Student: The target is a type II toxin-antitoxin system HicA family toxin from a Deltaproteobacteria bacterium.

Target sequence: MNYTGKHLTKAALKLGYMIKEGGKHILVFDPTTGRLISIFPRGKIKKKGTLAAILKQLGVTEAELKNLI

Starting antibody Fv: VH: QVQLKESGPGLVQPSQTLSLTCTVSGFSLTDDYVNWVRQATGRGLEWMGGVLAAGRTYYNSALKSRLTITRDTSKSQVFLKMHSLQSEDTATYYCAREEVSDETTIYAMDAWGQGTTVTVSS VL: DIQMTQSPASLSASLGETVTIECRASEDIKKFLAWYQQKPGKSPQLLIYNADTLYTGVPSRFSGSGSGTQYSLKINSLQSEDVASYFCQHSFPKQQTFGGGTKLELK

Predicted starting complex, target first:
């Protein structure tokens, strides 16, 4: 399945993360500490390794991501 | 349209547990956040806590030790329980929706219930 | 926890005046700042979110500005229906705090 930054943003928001746009990227902040935890483009996430890193940063599996989007 | 309505007892005794229900319509609890806010007569607003779309809860650190927020998504209800009530807990209690949208991120309470007044007898 | 200091606590102004209400955060809140209006006997209503974005249906005489730790609400051309209490509120991080409020009255 091809994931975009829009899919990841929807999931992050449902999980309670805070979102800001920083130019062509989406910035994700921890809702408890306010620290930046992930950065990804709005467009397609082309590499599986990049997707895996983002999912780890959000604290979810791909199955959990699919249920949030 | 989006509506929230608070319900529960208007009068409670000190040391008892407050139980309030927020019944929502016009949105799903799995899509948006719901917060609880209270206001003592003639005073400011105090955020108490909330439940996020994915189900995680957050609490005001000053209230966390005696406050529990839960929900029943199938009944469109959010619950507030607060133990060890004291006279300073006399207030109007509101529930409010925080809309979650990837097109417009508001991060604010855009729809409010009418509030329910709770008096803690002395 | 982030503390919000709102000033003034009360304000009297005449119809047609421009008024400004200030809100200061103890730490950078990255424009995660909202303004609410509460008319007597009513629930609060959202006016402005993300520091400077007008909520749907709010008159354009309301505006917000600021960044970092310093934020302002401006009401241009004050009208009688603007008599209310006004509150700022941060939402970053999720330990949310309201300012102490500003009660606006007509002279």
């Amino acid at each position: 399945m091809n994931y975009t930054g829009k899919h990841l943003t929807k999931a992050a928001l449902k999980l309670g993360y805070m979102i800001k746009e920083g130019g062509k990227h989406i910035l994700v902040f921890d809702p408890t500490t306010g620290r930046l935890i992930s950065i990804f483009p709005r467009g397609k996430i082309k590499k599986k390794g990049t997707l895996a890193a983002i999912l780890k940063q959000l604290g979810v599996t791909e199955a959990e991501l699919k249920n949030l989007i | 349209q989006v509506q929230l309505k608070e319900s529960g007892p208007g009068l409670v005794q000190p040391s008892q547990t407050l139980s309030l229900t927020c019944t929502v319509s016009g949105f799903s609890l799995t899509d948006d956040y719901v917060n609880w806010v209270r206001q003592a007569t003639g005073r400011g607003l105090e955020w108490m806590g909330g439940v996020l779309a994915a189900g995680r809860t957050y609490y005001n650190s000053a209230l966390k030790s005696r406050l529990t927020i839960t929900r029943d998504t199938s009944k469109s209800q959010v619950f507030l329980k607060m133990h060890s009530l004291q006279s300073e807990d006399t207030a109007t209690y509101y529930c409010a929706r925080e809309e979650v949208s990837d097109e417009t991120t508001i991060y604010a309470m855009d729809a409010w219930g009418q509030g329910t007044t709770v008096t803690v007898s002395s | 926890d982030i503390q919000m200091t709102q000033s003034p606590a009360s304000l009297s102004a005449s119809l047609g005046e421009t008024v400004t209400i200030e809100c200061r955060a103890s730490e950078d809140i990255k424009k995660f700042l909202a303004w609410y209006q509460q008319k007597p006997g009513k629930s609060p209503q959202l006016l402005i979110y993300n520091a400077d974005t007008l909520y749907t249906g709010v008159p354009s005489r309301f505006s917000g500005s600021g960044s970092g730790t310093q934020y302002s609400l401006k009401i241009n051309s004050l009208q009688s229906e603007d008599v209310a209490s006004y509150f700022c509120q941060h939402s970053f991080p999720k330990q949310q705090t309201f300012g102490g409020g500003t009660k606006l009255e007509l002279k």

Tutor: Every structure and binding verdict here comes from computation, not measurement.

Student: Numbering each chain sequentially, the first trial is light-chain P93E in CDR-L3, where proline rests against target Thr32. Is it predicted to bind more strongly than the starting design?

Tutor: No, more weakly. Glutamate only grazes target Pro31 and Thr32. The loop may miss proline's rigidity, and the new charge finds no partner.

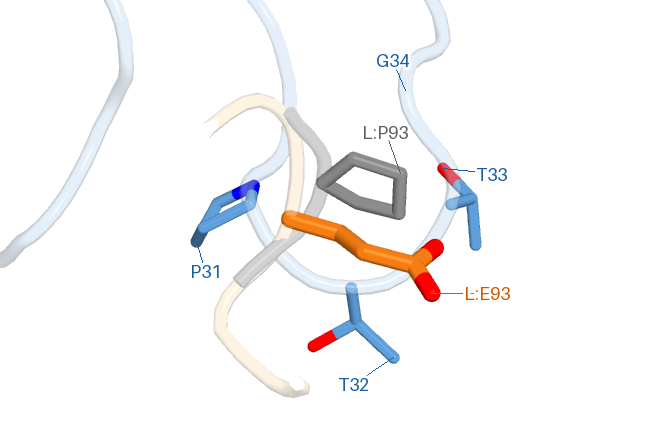
Light-chain P93E near target Pro31 to Gly34, with the old side chain gray, the new one orange and target residues blue. In every panel, a dashed line is a polar contact in that particular model; the discussion ignores those that don't recur across predictions.

Student: Heavy-chain Tyr107 in CDR-H3 touches target Leu13 and Met18 and hydrogen-bonds to the Ile19 backbone. Briefly: Y107V and predicted binding?

Tutor: Impairs it. Valine holds no lasting contact and is probably too short. Heavy-chain Thr104 and Ile106 pick up contacts, evidently without compensating.

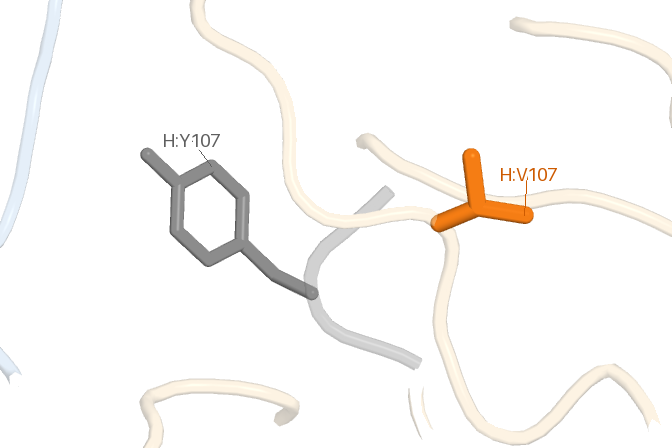
Heavy-chain Y107V, with the old binder overlaid on the new pose and no target residue near enough to draw.

Student: Heavy-chain S101G changes a serine grazing target Leu13, and light-chain P93Y replaces the proline against Thr32. Is this variant expected to bind worse?

Tutor: Yes, worse. Glycine still grazes Leu13, while tyrosine touches target Thr33 and Gly34 and hydrogen-bonds to the Thr33 backbone. Heavy-chain Asp102 trades target Lys6 for Lys10, and light-chain Phe92 loses Met18. Either substitution could loosen its loop.

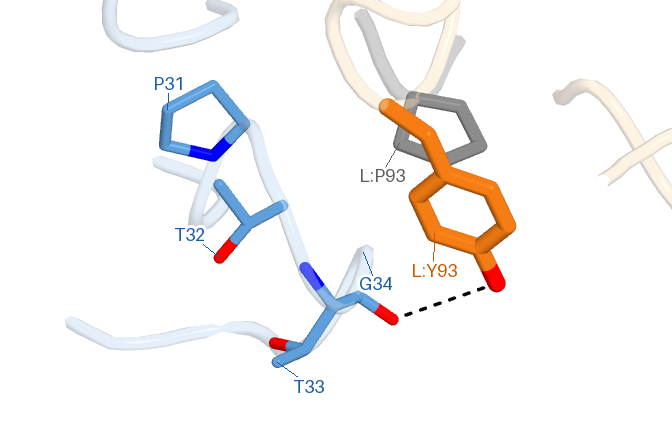
Light-chain P93Y near target Pro31 to Gly34.

Student: Heavy-chain Tyr33 in CDR-H1 hydrogen-bonds to the target's Leu13 backbone. Is Y33H a stronger binder in the model?

Tutor: Yes, far stronger, and it becomes the baseline. Histidine keeps that bond and adds contact with target Lys14. Light-chain Phe92 gains target Pro31 and Thr32, and Pro93 gains Gly16. The smaller polar ring may let both chains settle closer.

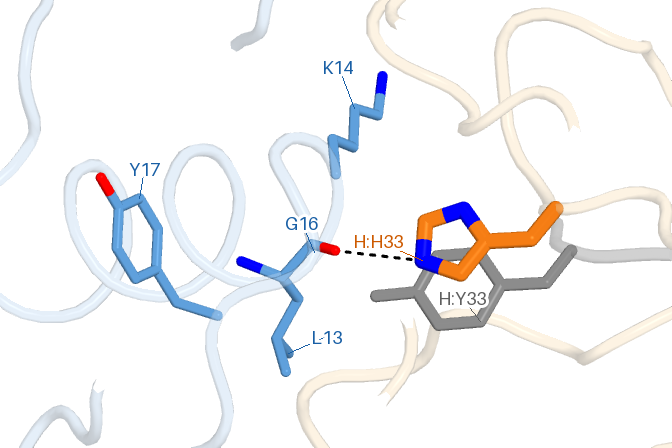
Heavy-chain Y33H beside target Leu13, Lys14, Gly16 and Tyr17.

Student: Heavy-chain Ser101 still grazes target Leu13, and light-chain Pro93 now meets Gly16, Met18 and Pro31. What do S101V and P93S together do to predicted binding?

Tutor: They impair it. Valine only brushes Leu13, serine only brushes Pro31, and light-chain Phe92 loses Pro31 and Thr32. Losing proline's shape is a plausible cause, though the pair doesn't isolate it.

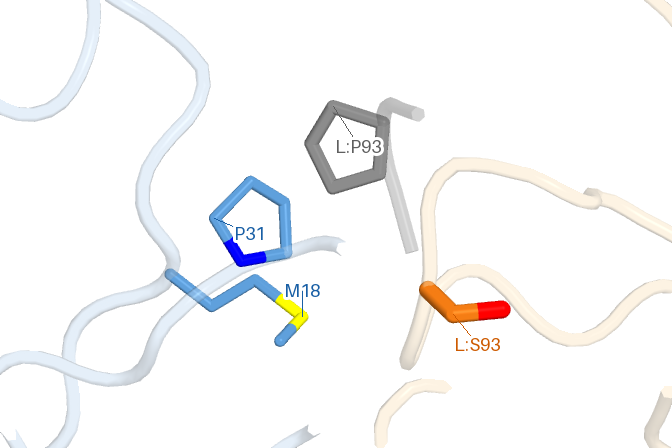
Light-chain P93S near target Met18 and Pro31, with the old binder overlaid on the new pose.

Student: Heavy-chain Y107F removes the hydroxyl from the ring by target Leu13, Met18 and Ile19. With it comes light-chain S91K, at a serine skimming Met18. Is binding predicted to worsen?

Tutor: No, it stays about equal, so neither is kept. Phenylalanine loses the Ile19 hydrogen bond but touches all those residues, and lysine merely skims Met18. Considering valine's result, the ring seems to matter more than the hydroxyl.

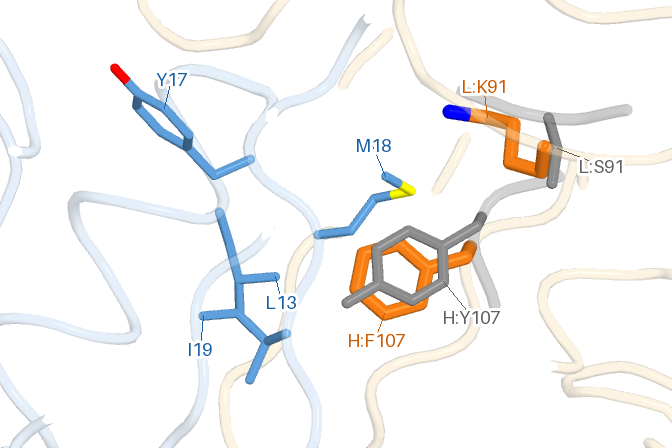
Heavy-chain Y107F and light-chain S91K with target Leu13, Tyr17, Met18 and Ile19.

Student: Light-chain Lys30 in CDR-L1 hydrogen-bonds through its backbone to target Lys20. Is K30Y predicted to be stronger than the baseline?

Tutor: No, equivalent, and the baseline stays. Tyrosine gives up that bond and lies against target Gly34, apparently an even trade.

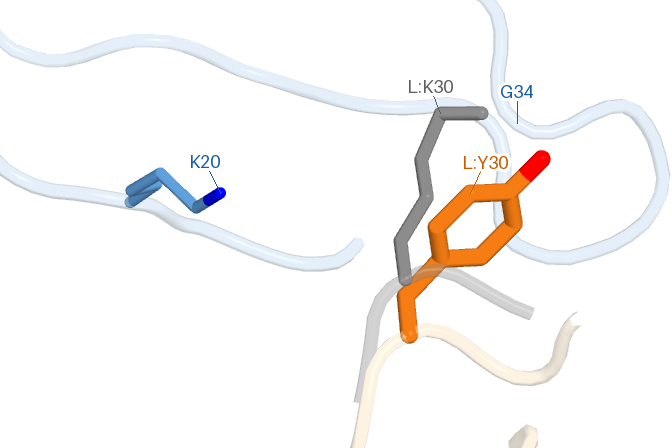
Light-chain K30Y near target Lys20 and Gly34.

Student: Heavy-chain Ala54 in CDR-H2 touches target Lys14 and Leu15, with a backbone-to-backbone hydrogen bond to Lys14. Light-chain Phe92 covers Met18, Pro31, Thr32 and Gly34. What is the prediction for A54T with F92P?

Tutor: Impaired binding. Threonine keeps the packing but loses the bond, and proline retains only Met18 and Pro31. Either loss could be responsible.

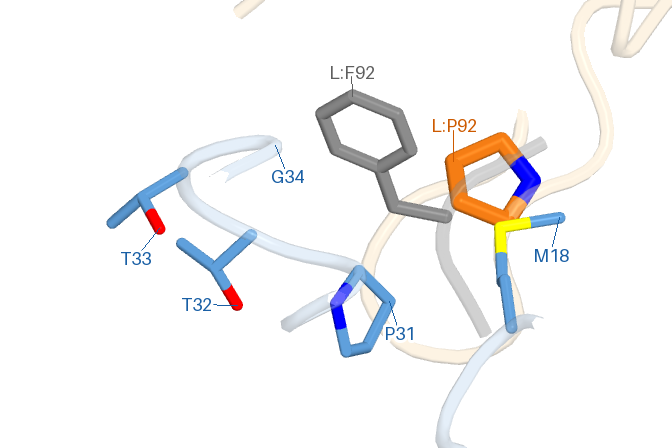
Light-chain F92P with target Met18 and Pro31 to Gly34.

Student: Light-chain K30Y returns, again replacing the lysine bonded to target Lys20, now with light-chain F32L, whose phenylalanine touches Met18 and Lys20. Is the pair expected to bind worse?

Tutor: No, better, and both enter the baseline. Tyrosine and leucine each settle against target Met18 and Pro31. Since K30Y alone is neutral, F32L makes the difference, at least alongside tyrosine. The smaller leucine may make room for both on this hydrophobic patch.

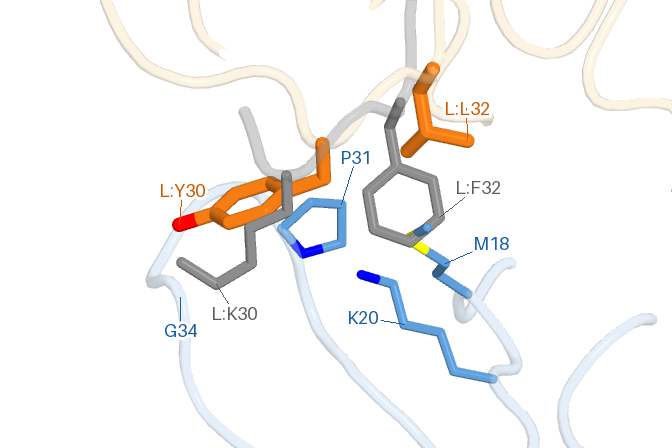
Light-chain K30Y and F32L with target Met18, Lys20, Pro31 and Gly34.

Student: Heavy-chain Tyr58 only skims target Leu15, and heavy-chain Thr105 skims Leu13. Does Y58D with T105L give a stronger predicted binder?

Tutor: No, an equivalent one, so neither stays. Leucine packs against Leu13, aspartate has no stable contact, and heavy-chain Arg56 shifts its hydrogen bond from the target's Gly59 backbone to Leu15's. These positions may be peripheral, or their effects may cancel.

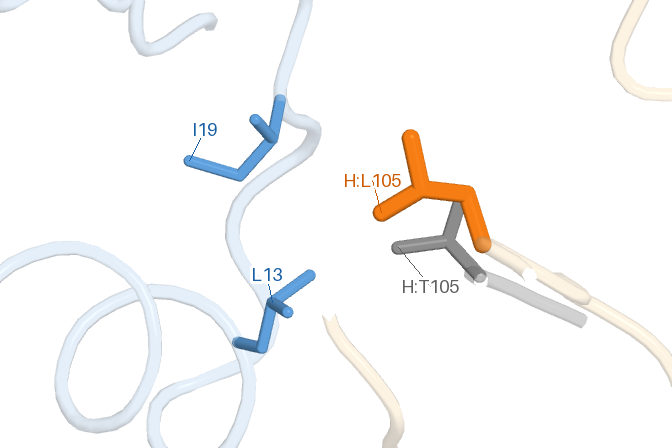
Heavy-chain T105L near target Leu13 and Ile19.

Student: Heavy-chain H33Y reverts the histidine that touches target Lys14 and bonds to the Leu13 backbone. Heavy-chain Y58R replaces the tyrosine skimming Leu15. Their effect on modelled binding?

Tutor: They impair it. Tyrosine keeps the bond but leans on Leu13 instead of Lys14, heavy-chain Val100 also loses Lys14, and arginine finds no lasting partner. This fits the earlier preference for histidine, though Y58R may contribute.

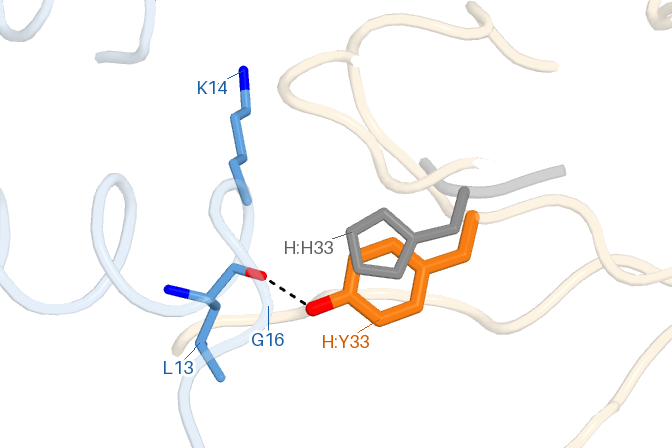
Heavy-chain H33Y beside target Leu13, Lys14 and Gly16.

Student: Heavy-chain A53V enlarges an alanine against target Lys14, while heavy-chain T105K replaces the threonine skimming Leu13. Is this predicted to bind worse?

Tutor: Yes, far worse. Lysine touches target Ile19 and forms a salt bridge with Glu21. Valine still touches Lys14, but that target residue loses its salt bridge with heavy-chain Asp31, its hydrogen bond with Thr30 and its packing with Ala54. Valine may crowd the site, although the substitutions aren't separated.

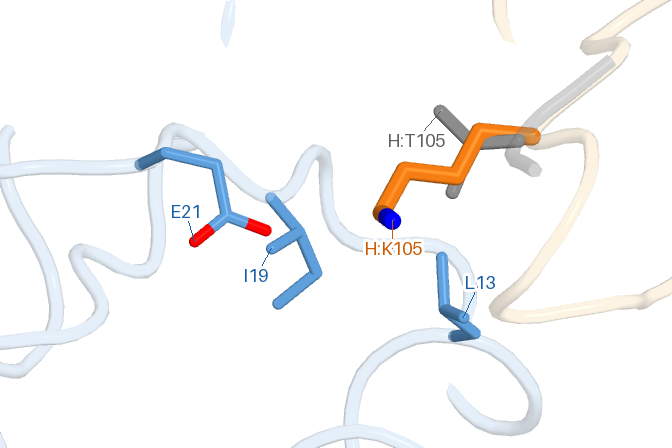
Heavy-chain T105K near target Leu13, Ile19 and Glu21.

Student: Light-chain Phe92 now lies against target Tyr17, Asp30, Pro31 and Thr32. Is F92D computed to be stronger than the baseline?

Tutor: Yes, stronger, and it is carried forward. Aspartate keeps contact with Pro31 and Thr32 and hydrogen-bonds to Thr32's backbone and side chain. That polar fit probably outweighs losses elsewhere: heavy-chain His33 drops its Leu13 bond, and Tyr107 leaves Leu13 and moves its bond from the target's Ile19 backbone to Tyr17's.

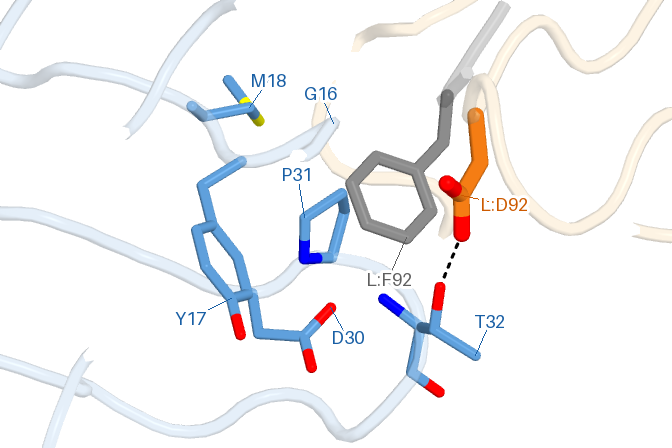
Light-chain F92D with target Gly16 to Met18 and Asp30 to Thr32.

Student: Light-chain Lys94 forms a salt bridge with target Asp30. Briefly: K94H and predicted binding?

Tutor: No real effect, so lysine stays. Histidine hydrogen-bonds to the target's Leu15 backbone and touches Gly16, Tyr17 and Pro31, while heavy-chain Arg56 pairs with target Glu64. These gains seem to offset the lost bridge.

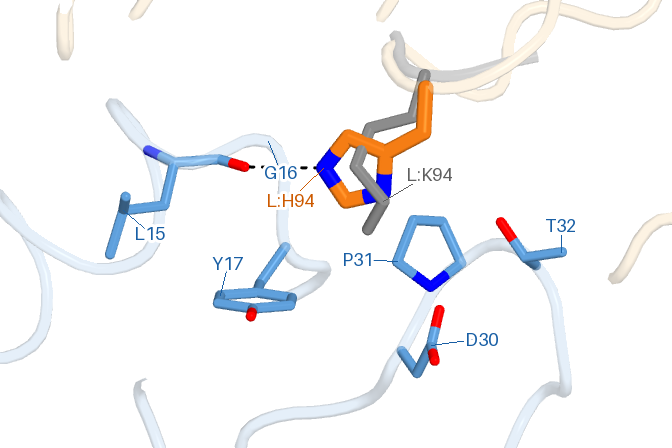
Light-chain K94H with target Leu15 to Tyr17 and Asp30 to Thr32.

Student: Light-chain Gln95 rests against target Thr32. Is Q95N expected to bind worse?

Tutor: No, about equally, and it isn't kept. The shorter asparagine has no consistent contact, suggesting that glutamine's touch contributes little.

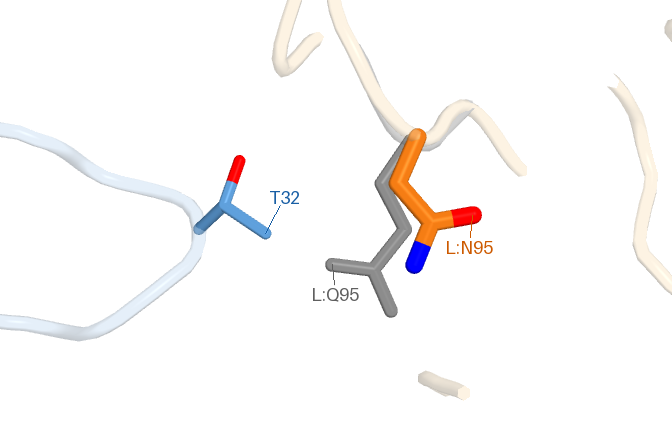
Light-chain Q95N near target Thr32.

Student: Light-chain Asp92 touches target Pro31 and hydrogen-bonds to Thr32. Is D92I a stronger binder in the prediction?

Tutor: No, far weaker. Isoleucine still touches both residues, but its side chain cannot hydrogen-bond, and light-chain Tyr30 loses Pro31. Packing alone seems a poor replacement for aspartate's bonds.

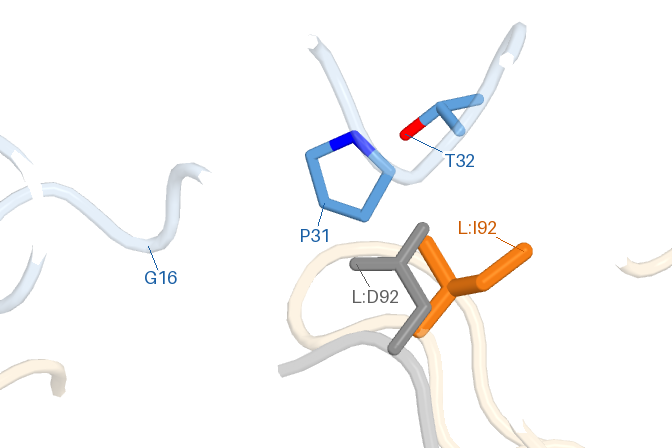
Light-chain D92I near target Gly16, Pro31 and Thr32.

Student: Light-chain Pro93 now sits against target Gly16. What does P93T do to predicted binding?

Tutor: It impairs it greatly. Threonine just brushes Gly16, light-chain Asp92 loses its bond to the Thr32 backbone, and Tyr30 loses target Pro31 and Gly34. Proline probably holds CDR-L3 in shape, consistent with every variant that replaces it faring worse.

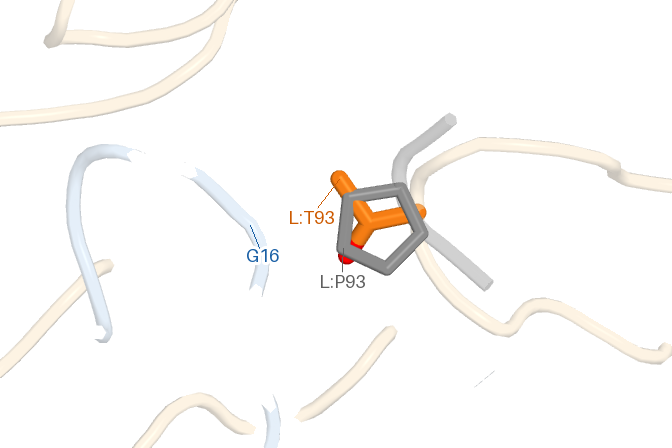
Light-chain P93T near target Gly16.

Student: Which design is best overall?

Tutor: The one with heavy-chain Y33H and light-chain K30Y, F32L and F92D. It is predicted to bind far better than the starting design, with a confidently modelled interface.

Final sequence: VH: QVQLKESGPGLVQPSQTLSLTCTVSGFSLTDDHVNWVRQATGRGLEWMGGVLAAGRTYYNSALKSRLTITRDTSKSQVFLKMHSLQSEDTATYYCAREEVSDETTIYAMDAWGQGTTVTVSS VL: DIQMTQSPASLSASLGETVTIECRASEDIYKLLAWYQQKPGKSPQLLIYNADTLYTGVPSRFSGSGSGTQYSLKINSLQSEDVASYFCQHSDPKQQTFGGGTKLELK

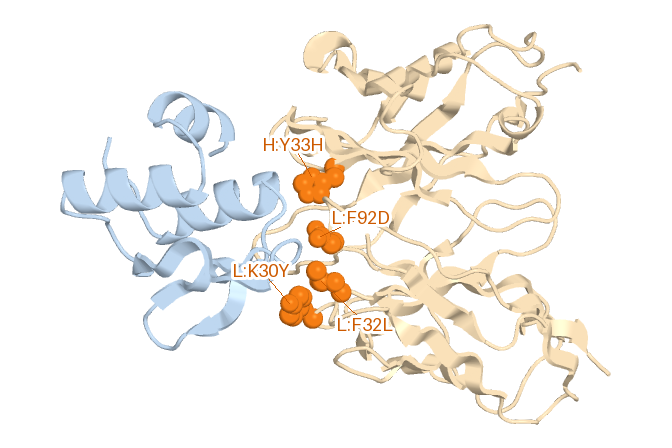
The whole final complex, with the target pale blue, the binder pale orange and side chains differing from the start as orange spheres.

Student: What does this target want from a binder?

Tutor: The predictions favor a close fit around the target's helical Lys14 and Leu15. Heavy-chain Asp31 supplies the salt bridge, Thr30 and Ala54 offer backbone hydrogen bonds, and Val100, Leu52 and Arg56 add packing. Histidine is preferred to tyrosine at heavy-chain 33, and alanine looks safest at 53 and 54, though those change only in pairs.

Around target Met18 and Pro31, they favor an aromatic ring at heavy-chain 107 and leucine at light-chain 32 alongside Tyr30. The target's Thr32 loop suits a short hydrogen-bond acceptor, light-chain Asp92, supported by Pro93. Light-chain 94 and 95 appear more forgiving.

The predictions argue against replacing that proline, trading Asp92 for a hydrophobic side chain, shrinking heavy-chain 107 to valine, or gaining a salt bridge at the edge while disturbing the contacts around target Lys14.